The target was a K-box domain-containing protein from Setaria, possibly a single domain of it.

Target sequence: FMFASMISLIVQKTIERYRTYTKDNVSSKTVQQDIEQVKADAEGLAKKLEALEAYKRKLLGEKLEECSIEELHSLEVKLEKSLHCIRGRKTQLLEEQVNKLKEKELTLRKNNEDLREKCKNQPPLQPTPPAGAVITVEDDHPEQNDDAMDVETELYIGLPGMDHRRNKAAAVRSG

Starting minibinder sequence: SEEEKEEEKKKIIKEIMEALEELDKDKEKAMELAEQLEATDIEKDEEKFVEGIFKLRRTFREMSSLVDKIMELLEKLEQ

Structure prediction before any mutation:
């Protein structure tokens, strides 16, 4: 379900992007045919994946009714192992989010100290900038714009499809 | 014989598990291609966008074939 829903949305978005581009530019028939075929292939695949998932659920129910106590215990052990892996991955993602926030906090603190030092070392420009001054002065810190808004990143916790990658530790810190 | 039926079922289950593993690999590939398409500026690099479309189509067709194979194998298990 989750993969089929996500891929359908992406395909629809991709088709809309190309249709907009095609109205502005002349494109070949082969590209237009490929775009239409991608939609058909995605829709056919989504239906097949849904049918497979429905069949897996039915088969699982029938298998459980046939299982002995020993087979149910073996399944329970396998499920516990899988749950342990999921919990480990979830913890890793949470730690990565915390580390990102700590790095942004340190960067913001350094920027504040640098700005305070600039104010001490410059002639007193009063709080009112001259008329026509550039309002956005961010040339010194090109990486800050992504996190300067203090936007919450909780969406990373709720998107399992984006985080099925290998686990990675990013806990290298000074002291 | 009962042993032959059980061995045939085990063989079919193994084929299903292998096909499911390949299907998972193709799901990851499709998501990776989708991310690349989202990052591709059509106006700057139309060739890269079209190449991504071709790769995504091929991956979808592979996945559809894998699902068909899995469903056929599941039907054999019910017989």

All structures and binding outcomes described here were computed by prediction rather than measured.

The first step changed the binder's A to G at position 34, E to A at position 43 and V to A at position 50. The predicted call: better than the start. Each smaller residue now only grazed its target partner: I10, Y21 and V31, respectively. Elsewhere, binder M31 reached target I10, binder F49 reached target I35, and binder I53 replaced F54 against target D34. Removing the loop's E43 may have relieved repulsion from target D24, but no change was tested alone. This variant became the incumbent.

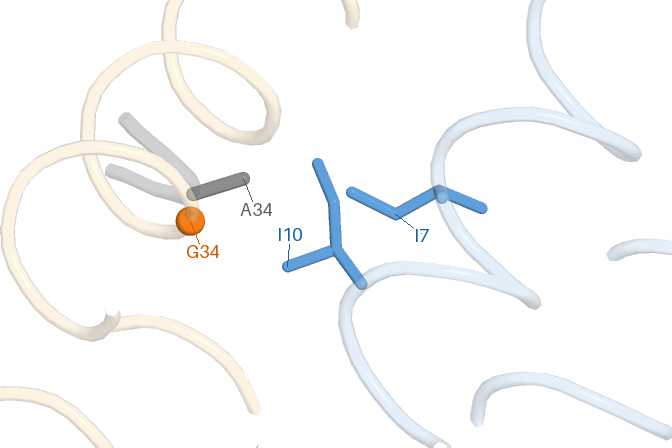
A to G at position 34 beside target I7 and I10, with the old residue gray, the new one orange and the target's residues blue. Each close-up shows one of several predicted models, with close polar atoms joined by dashes; the discussion ignores those that don't recur across predictions.

Changing A to E at position 39 was predicted to be neutral for binding relative to the incumbent. Neither residue at this first-helix position kept in contact with the target, so the added charge apparently had no partner. The incumbent stayed.

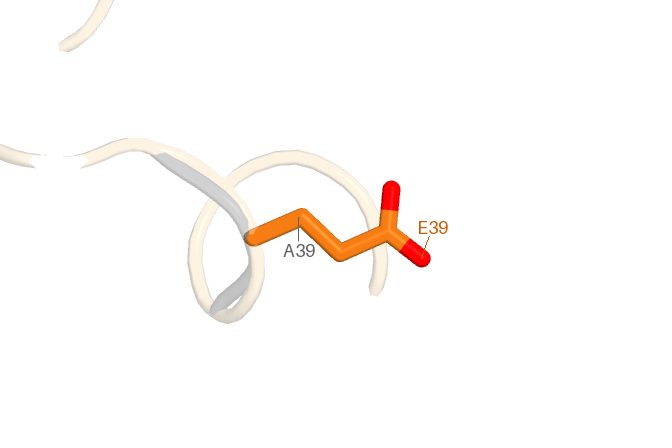
A to E at position 39, with the old binder overlaid on the new pose.

With I to R at position 42, I to K at position 70 and E to R at position 78, the binder was predicted to bind far more loosely. In the incumbent, I42 had rested against target R17 and Y21, I70 had met target L52, and E78 had hydrogen-bonded to target Y55. Putting positive charges in place of hydrophobic contacts may have been costly, but the variant could not be placed reliably, so its contacts offered no explanation. It was discarded.

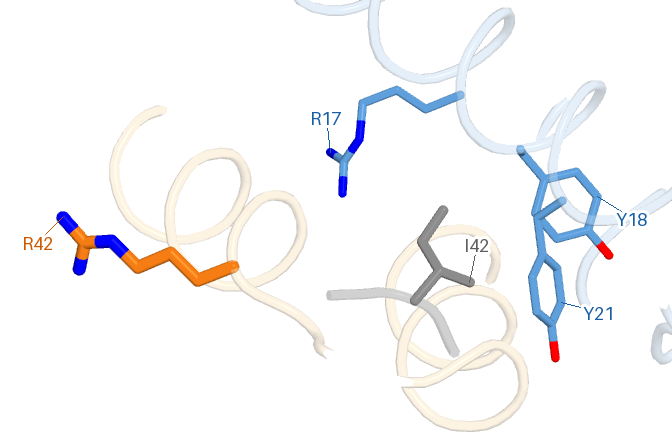
I to R at position 42 near target R17, Y18 and Y21, with the variant overlaid on the earlier design's pose.

Next came E to R at position 8, and the computed call was about the same. This first-helix position had no lasting contact with the target before or after, which probably explained why reversing its charge mattered so little. The change was not kept.

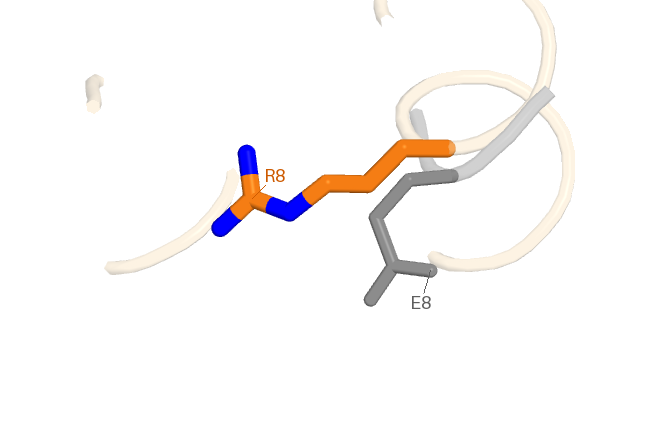
E to R at position 8, with the old binder overlaid on the new pose.

Changing M to Q at position 31 was predicted to be detrimental to binding. From the first helix, methionine had lain across target F3, M6 and I10, whereas glutamine touched only M6. Binder L56 also lost target V38. Glutamine is similar in size but ends in a polar amide, probably a poor match for this hydrophobic patch. The incumbent kept M31.

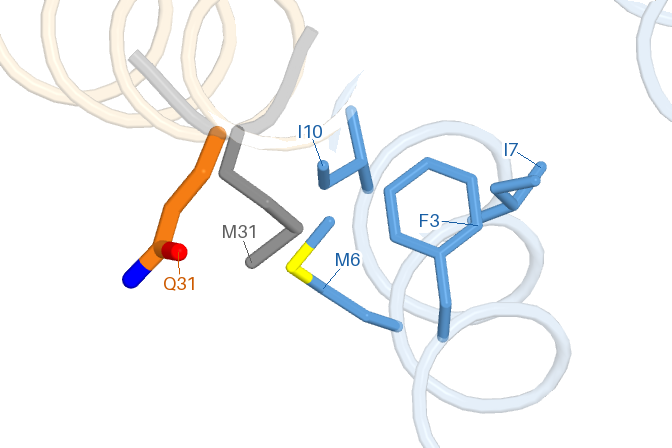
M to Q at position 31, with target F3, M6, I7 and I10.

Once L was changed to E at position 20, the binder was expected to hold the target more tightly. Leucine had made no stable target contact from this spot in the first helix, but glutamate formed a salt bridge with target K56. That new charge pair was the likely source of the gain, although binder L74 also picked up target L59 and binder E78 lost its hydrogen bond to target Y55. The variant became the incumbent.

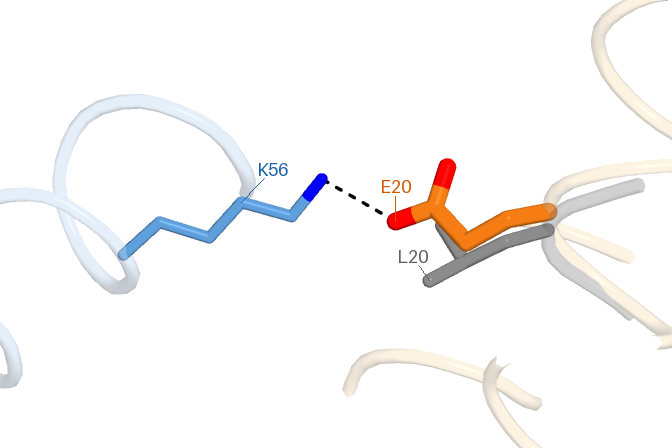
L to E at position 20, with target K56.

The next step combined K to A at position 27, F to W at position 49 and R to A at position 61. The predicted call: far worse. Binder A27 still met target F3 and added M6, while binder W49 retained target T14, Y18 and I35. Alanine at position 61, however, gave up the salt bridge to target D41. The binder also shifted, its A30 and M31 leaving target F3 and its I53 leaving target I35. The missing charge or the bulkier ring could have contributed, but their effects were not separated. All three changes were dropped.

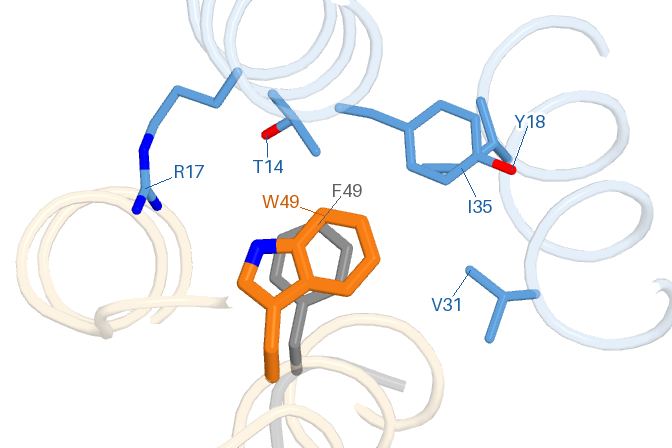
F to W at position 49, with target T14, R17, Y18, V31 and I35.

Together, A to L at position 19, I to E at position 42 and R to Y at position 57 were predicted to be strongly detrimental. Position 19 stayed out of the interface. Binder E42 kept the old contacts and added a salt bridge to target R17. In the second helix, Y57 hydrogen-bonded to target D41, where arginine had formed salt bridges with both D34 and D41, and binder F49 slipped off target T14 and I35. A neutral ring plausibly served this acidic patch poorly, though that change was not isolated. The incumbent stood.

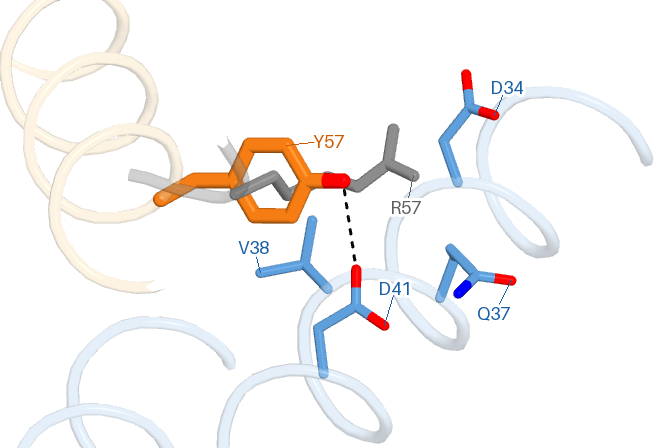
R to Y at position 57, with target D34, Q37, V38 and D41.

With F to N at position 49, the binder was modelled as binding more loosely. The phenylalanine ring had nestled against target T14, Y18 and I35, and asparagine traded that for a hydrogen bond to target R17. Binder A30 and M31 again left target F3, and binder I53 left target I35. New polar contacts, including a salt bridge from binder E38 to target K13, apparently could not repay the lost hydrophobic burial. The incumbent kept F49.

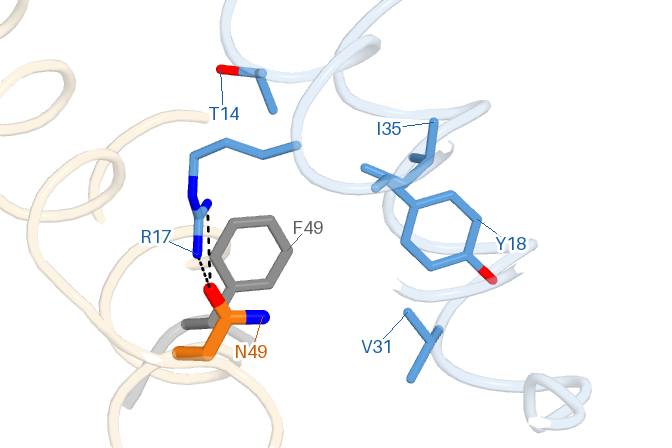
F to N at position 49, with target T14, R17, Y18, V31 and I35.

Another step changed E to L at position 38, L to F at position 56 and F to L at position 60. The computed call: better. Binder E38 had only brushed the target, whereas L38 settled against target I10 and K13 and made a backbone hydrogen bond to R17. In the second helix, L60 kept only target D41 and A42 from the old ring's broad footprint. Binder F56 took over target I7 and V11 while retaining V38, which binder I53 now touched too. Moving the ring by one helical turn may have improved the fit, or the gain may have come from L38. All three changes entered the incumbent.

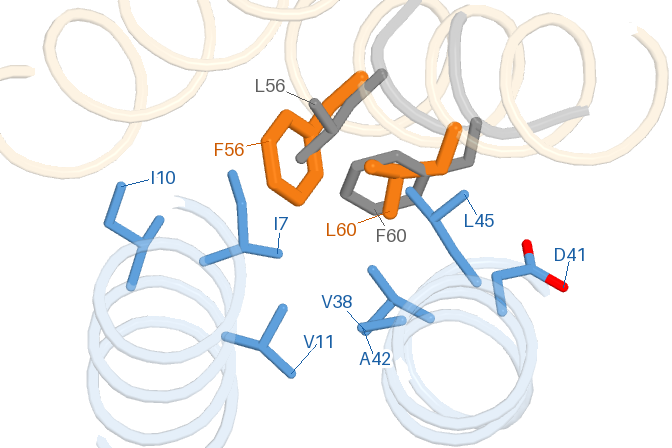
F to L at position 60 and L to F at position 56, with target I7, I10, V11, V38, D41, A42 and L45.

Relative to that incumbent, E to K at position 75 was expected to be neutral for binding. Both residues leaned on target Y55 from near the end of the second helix, suggesting that the side chain's carbon stem mattered more than its charge. The incumbent was unchanged.

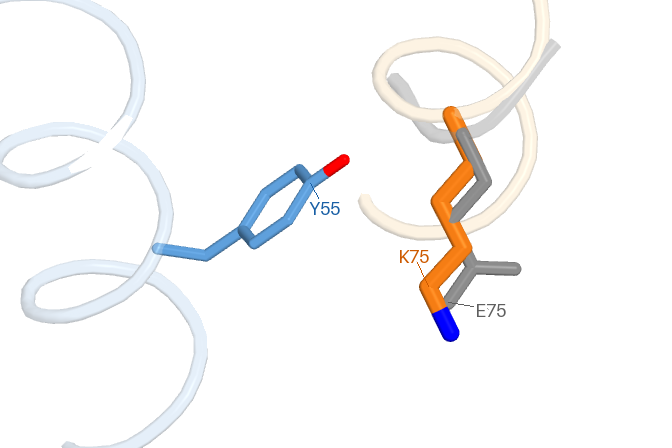
E to K at position 75, with target Y55.

When A to E at position 39 was tried again on the newer incumbent, the binder was predicted to bind much as before. The neighbouring L38 now engaged the target, but position 39 still found no steady partner. Alanine remained.

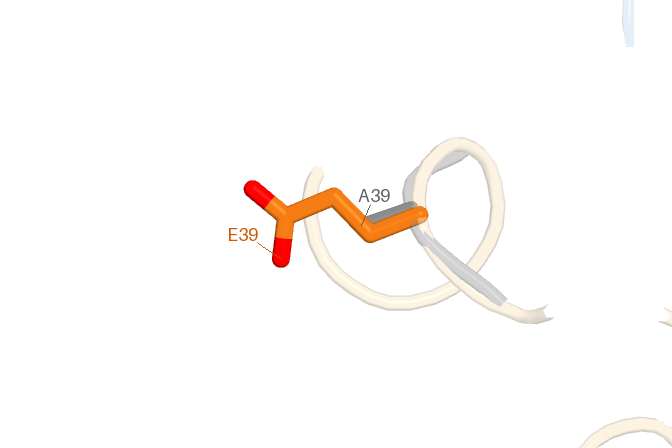
A to E at position 39, with no target residue near enough to draw.

For E to M at position 22, the predicted call was no real difference. Neither side chain engaged the target from this first-helix site, so the added hydrophobic surface presumably had nothing there to cover. The change was set aside.

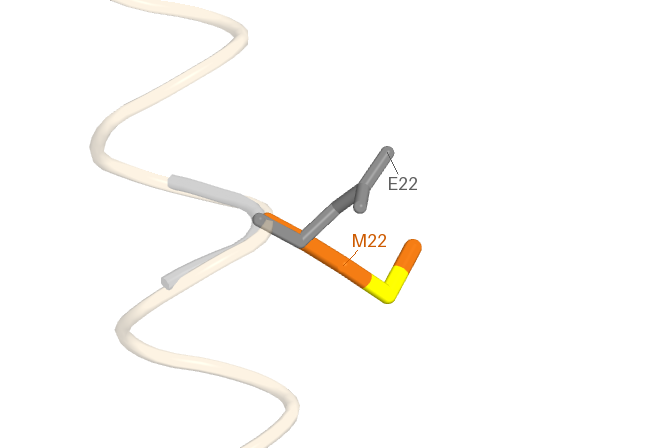
E to M at position 22, with no target residue near enough to draw.

Combining I to R at position 42, E to V at position 46 and E to Q at position 75 was predicted to be highly detrimental to binding. Binder R42 kept target Y21 but lost R17, possibly through repulsion between the arginines. Binder V46 lost both the packing and the hydrogen bond that glutamate had made with target Y21, while binder Q75 still met target Y55. This pointed to damage around the binder's loop without singling out one change. None was kept.

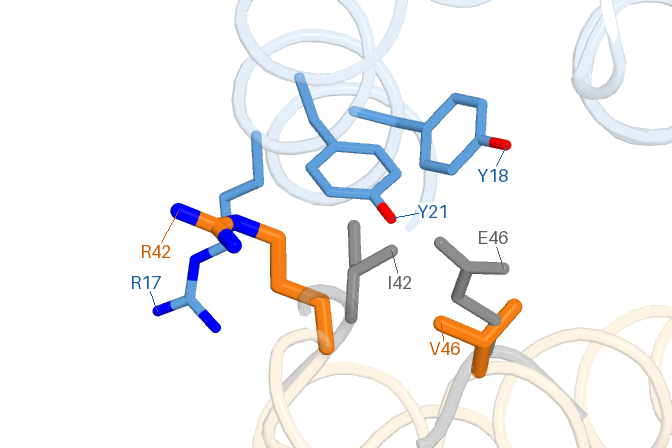
I to R at position 42 and E to V at position 46, with target R17, Y18 and Y21.

With S to A at position 64, the binder was expected to bind about as before. Serine had skimmed target L45 and K48 from the second helix, and alanine sat more snugly against K48. Either small side chain seemed to fit, and the incumbent kept serine.

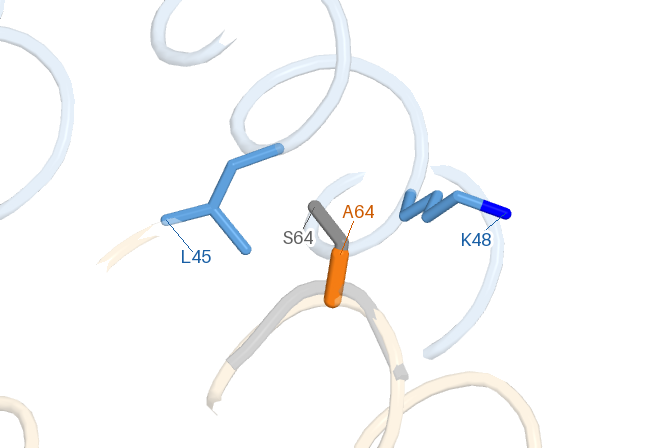
S to A at position 64, with target L45 and K48.

A further step changed K to F at position 27, D to Q at position 68 and L to Y at position 74. The predicted call: worse. Both rings reached more of the target, with F27 adding target I7 to F3, and Y74 adding target L52, K56 and L59 to Y55. However, neutral Q68 lost the salt bridge to target K48, and binder A30 and M31 came away from target F3. These losses may have outweighed the wider aromatic contact. The incumbent was retained.

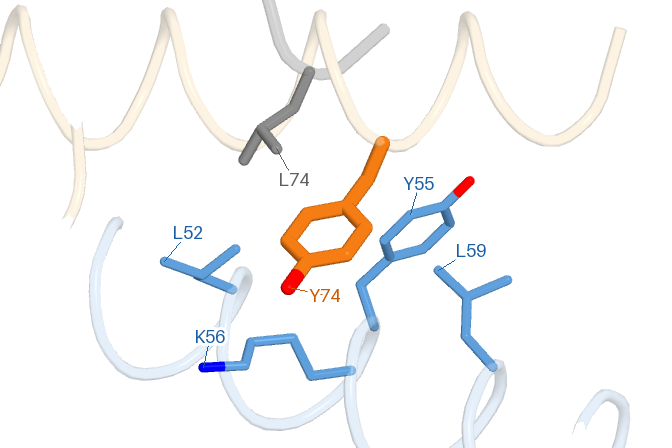
L to Y at position 74, with target L52, Y55, K56 and L59.

The best design overall carried E20, G34, L38, A43, A50, F56 and L60, and was predicted to bind far better than the start.

Its sequence: SEEEKEEEKKKIIKEIMEAEEELDKDKEKAMELGEQLLATDIAKDEEKFAEGIFKFRRTLREMSSLVDKIMELLEKLEQ

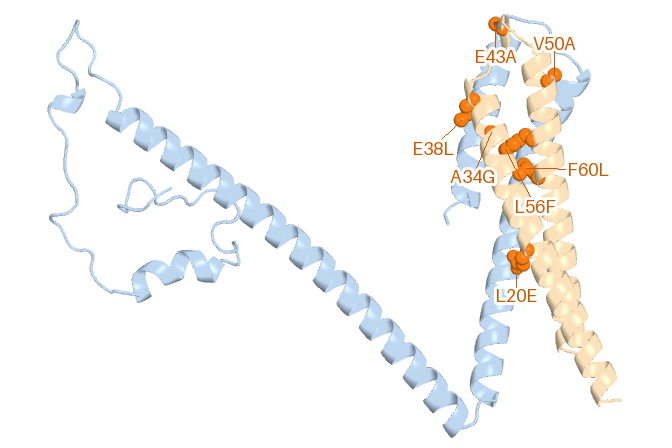
The final complex, with the target pale blue, the binder pale orange and side chains that differ from the start as orange spheres.

The predictions favored hydrophobic cover along the target's helical surface: binder M31 on target F3, M6 and I10, and binder F49 on target T14, Y18 and I35. A polar replacement at either position fared worse even on its own. Binder L38, F56 and L60 were favored as a set, as were the small G34, A43 and A50. Farther along, binder V67, I70 and M71 covered target L52, though none was tested alone.

Around that cover, the predictions favored complementary charges, most clearly an acid at position 20 facing target K56. The best design also kept R57 and R61 at the target's acidic D34 and D41 patch, D68 opposite target K48, and I42 and E46 against target Y21, although the evidence for these came only from combined changes. The things to avoid were removing those salt bridges, placing arginine near target R17 and pulling binder M31 off target F3, each of which accompanied weaker predicted binding. The single changes tried at binder positions 8, 22, 39, 64 and 75 made little predicted difference.